Side-chain swaps in a minibinder against RNA 2',3'-cyclic phosphodiesterase

The binder covered a surface of strands and loops, rich in arginine and bearing exposed methionines, on an RNA 2',3'-cyclic phosphodiesterase from Propionibacteriaceae. The structures and binding effects described here, however plausible, were computed rather than measured.

Target sequence: MGARMFTAVLPPADVVSELDALLEPRRDADPGLRWSRPEGWHVTTSFMSDVPSRAVDALVEYLGEVAAKAAPFPIRLEGGVAFPDAAQAKVLGLGISDGNGELARLSAGARSAASRAGAAADGARFVGHLTLARSRKGVQATRWIGVLDSFSGWSWQAAELCLVESLRMGRHYEVIERFSLGS

Starting binder sequence: MTKEELFFLAAFTYKQFKEAEKSEGALSDEEIEALKRLVEFAKEQAEKLGDKDLYEFFKKMLRRIN

The 66-residue binder met this surface with three helices and the loop joining the first two. Each variant was made from the best design so far, called the baseline, and compared with it. Residues belong to the binder unless identified as the target's.

1. Isoleucine 65, at the end of helix 3, was changed to alanine. Ile65 had rested on target Met169 and shared a backbone hydrogen bond with target Arg168. The swap was predicted to boost binding and entered the baseline. Ala65 only grazed those residues, while Ile32 gained contact with target Met169. Alanine may have suited the helix end better than isoleucine, which branches close to the backbone.

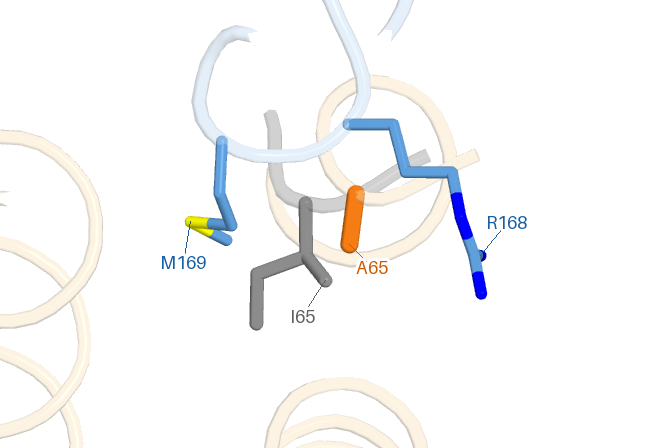
Isoleucine 65 to alanine beside target Arg168 and Met169, with the old side chain gray, the new one orange and target residues blue. The close-ups each come from a single predicted structure, whose polar contacts are dashed; only those that persist from model to model count as bonds in the text.

2. Arginine 64 in helix 3 was swapped to isoleucine. Arg64 had lain against target Met1 and Arg4 and hydrogen-bonded to the backbone of target Gly2 and Arg168. The modelled interaction became far weaker, and the swap was dropped. The binder could no longer be placed reliably, so there were no new contacts to explain the loss.

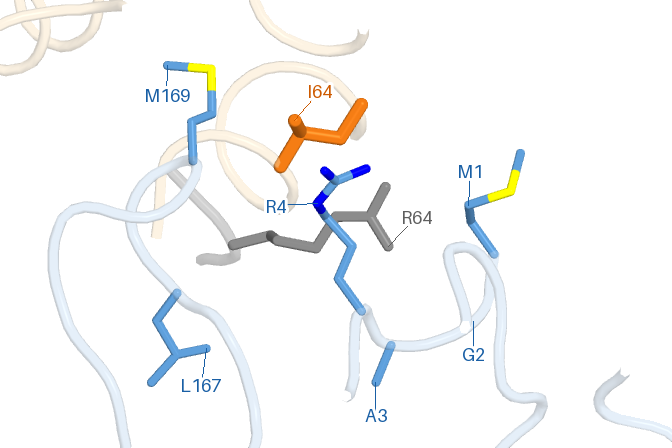
Arginine 64 to isoleucine near target Met1, Gly2 and Arg4.

3. This variant combined leucine 27 to isoleucine in the loop with glutamate 31 to phenylalanine in helix 2. Leu27 had touched target Arg136 and bonded through its backbone to target Arg171, while Glu31 had formed a salt bridge with target Arg136. The pair came out behind in the prediction and was discarded. Its position on the target was uncertain. Removing an acid beside an arginine was a plausible cost, though neither swap was tested alone.

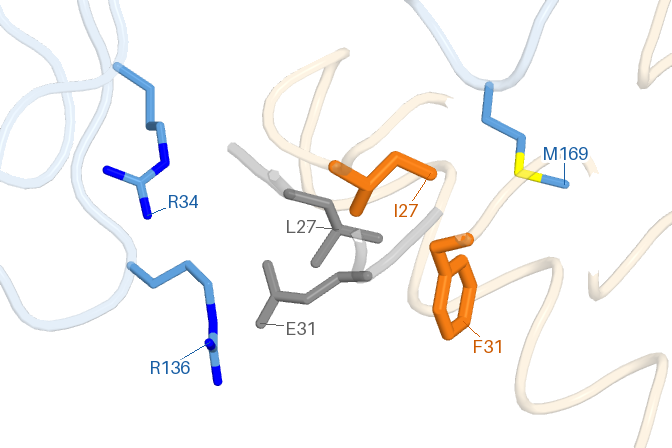
Leucine 27 to isoleucine and glutamate 31 to phenylalanine, with target Arg34, Arg136 and Met169.

4. Isoleucine 32 to alanine in helix 2 was paired with asparagine 66 to leucine at the chain's end. Ile32 had packed against target Arg168 and Met169, whereas Asn66 had only brushed that arginine. Together the swaps were expected to hurt, and the baseline stood. No dependable arrangement of the complex emerged. Lost packing at position 32 may have mattered, but Leu66 could also have contributed.

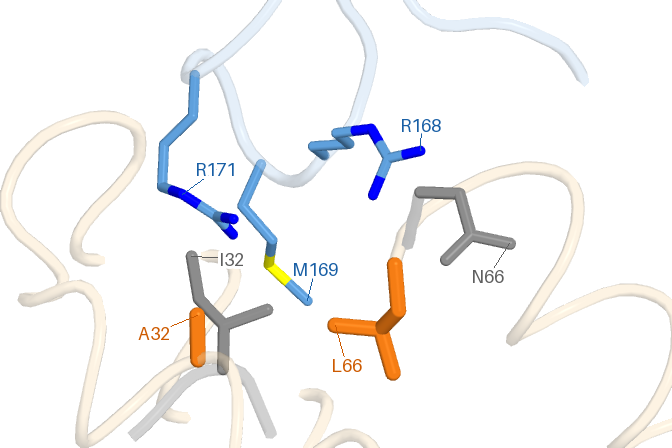
Isoleucine 32 to alanine and asparagine 66 to leucine, with target Arg168, Met169 and Arg171.

5. Helix 3 received lysine 60 to glutamate and alanine 65 to leucine. Lys60 had scarcely reached target Met1, and Ala65 had only skimmed target Arg168 and Met169. The modelled interaction grew stronger, and both swaps were carried forward. Glu60 settled against target Met1, though near the like charge of target Glu165, which gained a salt bridge from Arg63. Leu65 touched target Met169 and made a backbone hydrogen bond to target Arg168. Either added packing or a more negative binder could have suited this basic surface.

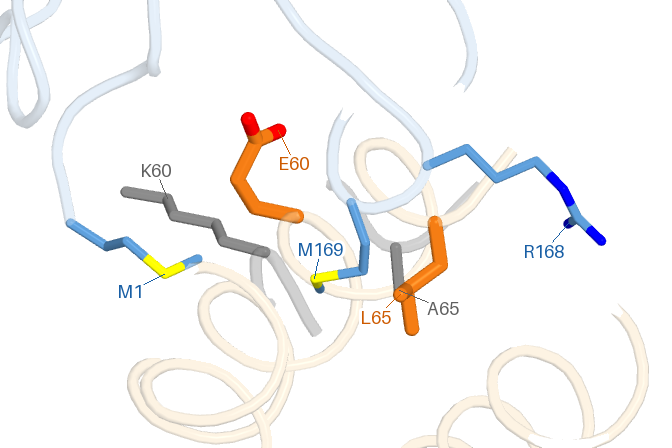
Lysine 60 to glutamate and alanine 65 to leucine, with target Met1, Arg168 and Met169.

6. In the loop, alanine 26 was changed to leucine. Ala26 had lain along target Arg134, Ser135 and Arg136. This variant came out ahead in the prediction and became the baseline. Leu26 met the same residues, and Glu24 gained a salt bridge with target Arg134. The larger side chain probably covered this stretch more fully, since arginine offers a nonpolar stem as well as a charged tip.

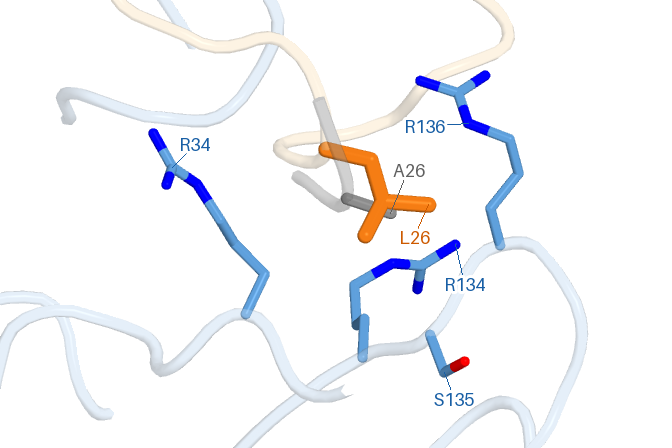
Alanine 26 to leucine beside target Arg134, Ser135 and Arg136.

7. Arginine 64 was swapped to valine. Arg64 had packed along target Met1, Gly2 and Ala3, with hydrogen bonds to the backbone of target Met1, Gly2 and Arg168. Predicted binding stayed about level, and arginine was retained. Val64 kept only the backbone bond to target Arg168. The loop's contacts shifted, with Ser23 bonding to target Arg136 and Glu24 trading target Arg134 for target Ser166 and Met169. This may have compensated, but it did not explain why the similar isoleucine fared so much worse on an earlier baseline.

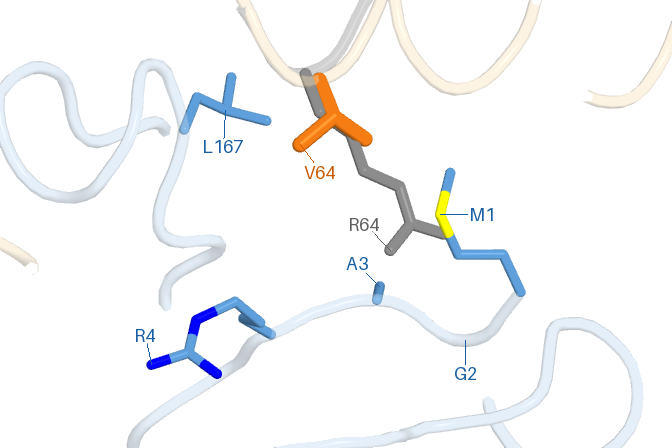
Arginine 64 to valine near target Met1, Gly2 and Ala3.

8. Phenylalanine 57, which rested on target Met1 from helix 3, was changed to tyrosine. The prediction hardly moved, and the swap was not adopted. Tyr57 still lay on that methionine, and Ile32 picked up contact with target Arg171. The added hydroxyl apparently offered little to a nonpolar partner.

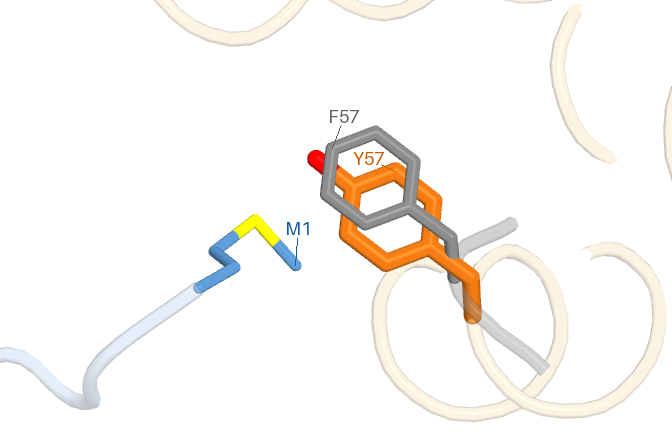
Phenylalanine 57 to tyrosine beside target Met1.

9. Phenylalanine 17 to arginine in helix 1 accompanied phenylalanine 57 to valine. Both rings had touched target Met1, and Phe17 had also reached target Met169. The combination was predicted to diminish binding greatly and was rejected. The model gave no trustworthy placement for it. Stripping aromatic cover from the methionines and adding positive charge near a basic surface were both possible causes.

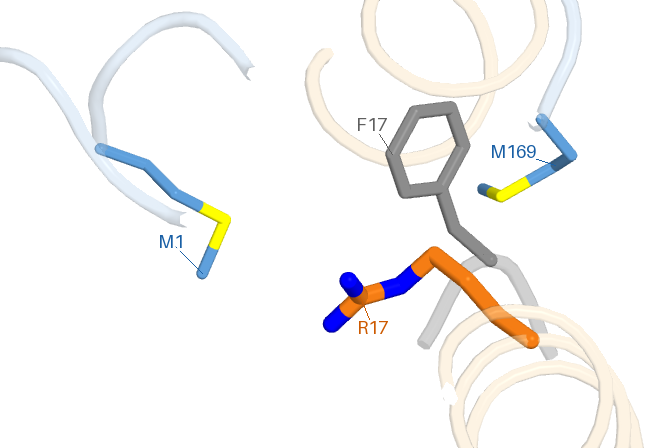
Phenylalanine 17 to arginine beside target Met1 and Met169.

10. Phenylalanine 57 to leucine was combined with leucine 65 to alanine. Phe57 had contacted target Met1, while Leu65 had touched target Met169 and bonded through its backbone to target Arg168. These swaps were expected to help, and both joined the baseline. Leu57 kept the packing on target Met1, and Ala65 kept only the backbone bond. Ile32 regained target Met169, and Glu21 added a backbone hydrogen bond to target Arg4. Smaller side chains may have let their neighbours settle better, although neither swap could be credited alone.

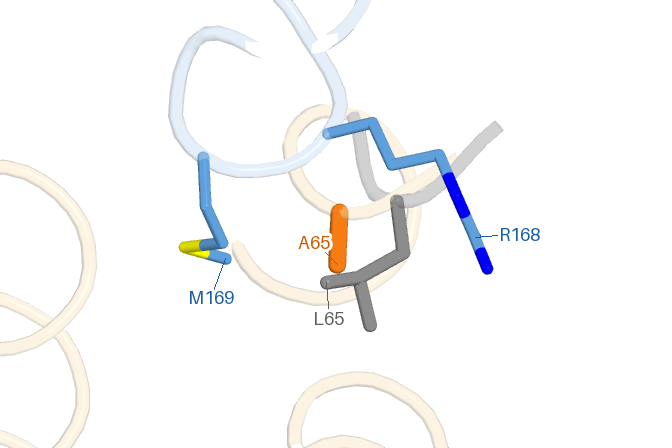
Leucine 65 to alanine beside target Arg168 and Met169.

11. Glutamate 24 in the loop was changed to aspartate. Glu24 had formed a salt bridge with target Arg4 and met target Arg134 through packing and a backbone hydrogen bond. The modelled interaction was essentially unchanged, so the baseline remained. Asp24 kept the backbone bond and paired its charge with target Arg134 instead, while Glu21 lost its salt bridge to target Arg4. Either acid seemed able to find an arginine here.

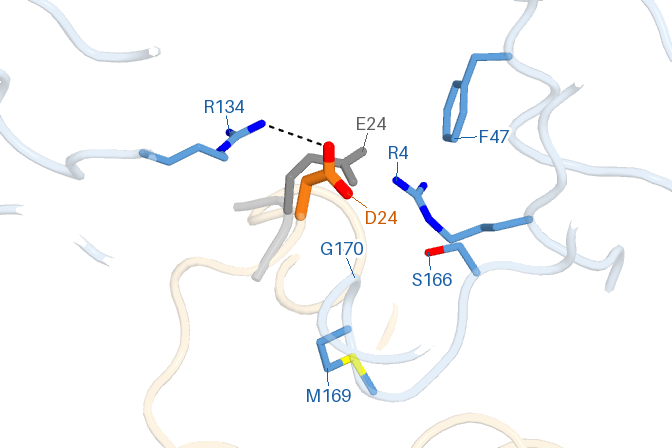
Glutamate 24 to aspartate near target Arg4, Phe47 and Arg134.

12. Lysine 22 to alanine in helix 1 was made alongside tyrosine 55 to isoleucine in helix 3. Lys22 had only grazed target Arg4, and Tyr55 had no lasting contact with the target. The variant roughly tied with the baseline in the prediction and was set aside. The new residues were just as detached, suggesting that neither position contributed much to the interface.

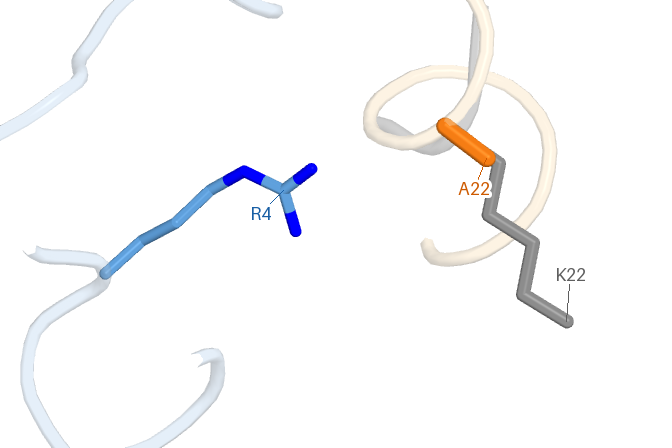
Lysine 22 to alanine near target Arg4.

13. The loop received leucine 26 to phenylalanine and serine 28 to methionine. Leu26 had covered target Arg134, Ser135 and Arg136, with backbone bonds to target Arg34 and Arg136, while Ser28 had brushed target Arg34, Arg136 and Arg171. The modelled interaction weakened, and neither swap was kept. Phe26 packed against target Arg34 in place of Arg134, and Met28 stayed peripheral. Target Arg136 lost its bond to the backbone at position 26 and its salt bridge with Glu31. The rigid ring may have fitted less well, though its effect was not isolated.

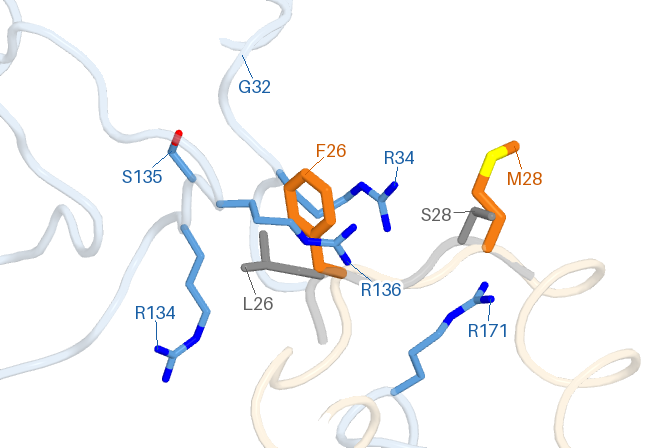
Leucine 26 to phenylalanine and serine 28 to methionine, with target Arg34, Arg134, Ser135 and Arg136.

14. Glutamate 24 to aspartate was paired with tyrosine 55 to isoleucine. Glu24 had engaged target Arg4 and Arg134, and Tyr55 had lacked a steady partner on the target. Little change in binding was predicted, and the baseline was kept. Asp24 again formed a salt bridge with target Arg134, and Ile55 remained out of steady contact, consistent with the tolerance seen earlier at both positions.

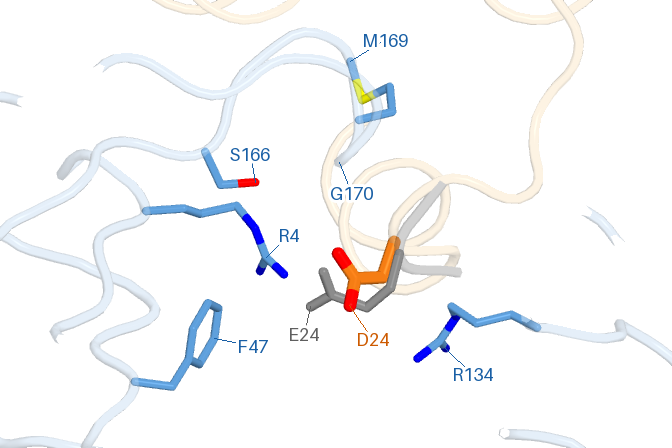
Glutamate 24 to aspartate with target Arg4, Arg134 and Met169.

15. Tyrosine 14 to glutamate in helix 1 came with aspartate 29 to histidine in helix 2. Tyr14 had leaned on target Met1, and Asp29 had formed salt bridges with target Arg168 and Arg171. The variant fell behind in the prediction and was dropped. Glu14 made no steady contact, and His29 offered only a hydrogen bond to target Arg168. Reduced methionine cover, lost charge pairing or both could have been responsible.

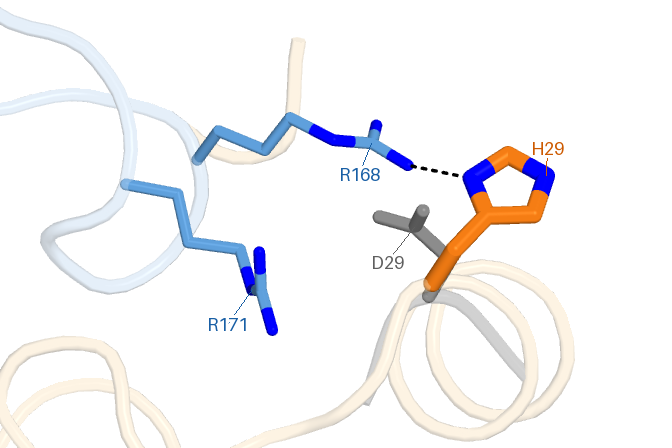
Aspartate 29 to histidine beside target Arg168 and Arg171.

16. Glutamate 24 to phenylalanine was combined with glutamate 60 to lysine. Glu24 had paired with target Arg4 and contacted target Arg134, while Glu60 had rested on target Met1. The swaps were expected to hurt severely and were not retained. Phe24 lay against target Phe47 and Arg134 without the former polar bonds, Lys60 hardly reached target Met1, and Glu21 lost its salt bridge to target Arg4. Both swaps made the binder less negative, which probably suited the arginine-rich site poorly.

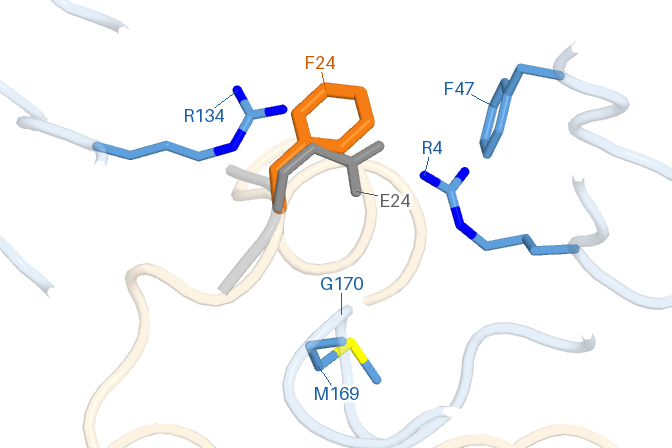
Glutamate 24 to phenylalanine near target Arg4, Phe47 and Arg134.

17. Leucine 26, which lay across target Arg134, Ser135 and Arg136, was changed back to alanine. This was predicted to diminish binding, so leucine stayed. Ala26 touched the same stretch but lacked the backbone bond to target Arg136. As in variant 6, leucine's larger nonpolar surface was the likely advantage.

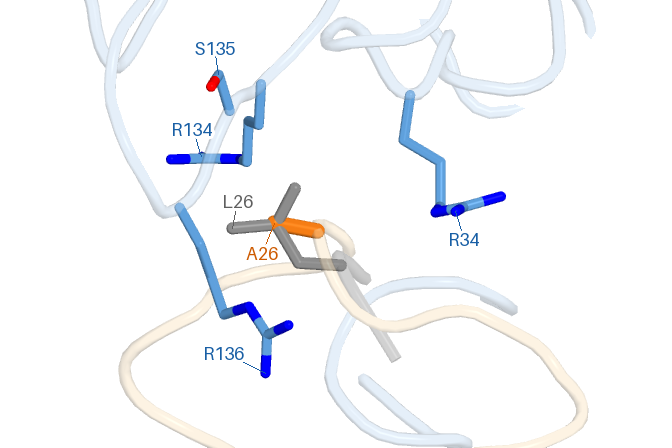
Leucine 26 to alanine beside target Arg34, Arg134, Ser135 and Arg136.

18. Helix 2 received aspartate 29 to histidine and glutamate 33 to tyrosine. Both acids had formed salt bridges with target Arg168, and Asp29 had also paired with target Arg171. The modelled interaction became weaker, leaving the baseline in place. His29 hydrogen-bonded to target Arg168 and touched target Arg171, Tyr33 found no steady partner, and Ala65 lost its backbone bond to target Arg168. Largely neutral side chains apparently could not replace the charge pairing, although their separate effects were unresolved.

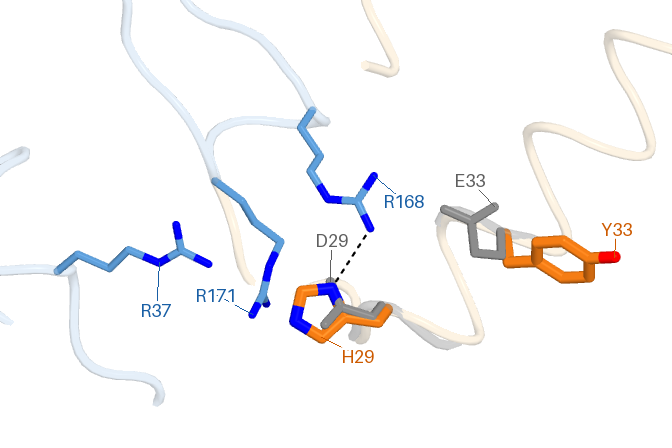
Aspartate 29 to histidine and glutamate 33 to tyrosine, with target Arg37, Arg168 and Arg171.

The best design overall was variant 10, which came out far ahead of the start in the prediction and had a confidently modelled interface. Its net swaps were alanine 26 to leucine, phenylalanine 57 to leucine, lysine 60 to glutamate and isoleucine 65 to alanine.

Final binder sequence: MTKEELFFLAAFTYKQFKEAEKSEGLLSDEEIEALKRLVEFAKEQAEKLGDKDLYELFKEMLRRAN

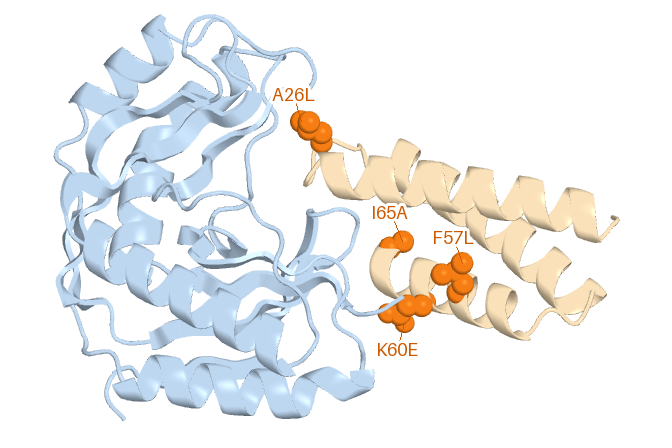
The whole final complex, with the target pale blue, the binder pale orange and side chains that differ from the start as orange spheres.

The predictions favored nonpolar cover for the target's methionines. Tyr14, Phe17, Leu57 and Met61 gathered around target Met1, as did Glu60, while Phe17, Ala20, Ile32 and Leu35 met target Met169. Position 57 accepted leucine or an aromatic ring. Single swaps gave the clearest preferences: leucine over alanine at position 26, against target Arg134 to Arg136, and alanine over isoleucine at position 65, where leucine also appeared acceptable.

The predictions also favored acids facing the target's arginines: Glu21 at target Arg4, glutamate or aspartate at position 24 for target Arg4 or Arg134, Asp29 at target Arg168 and Arg171, Glu31 at target Arg136, and Glu33 at target Arg168. They argued against replacing the acids at 24, 29, 31 and 33 with uncharged rings, placing positive charge at 17 or 60, shrinking Ile32, or putting phenylalanine at 26, though each of these cautions rested on paired swaps. At position 64, arginine and valine were predicted to serve about equally, and isoleucine was the side chain to avoid.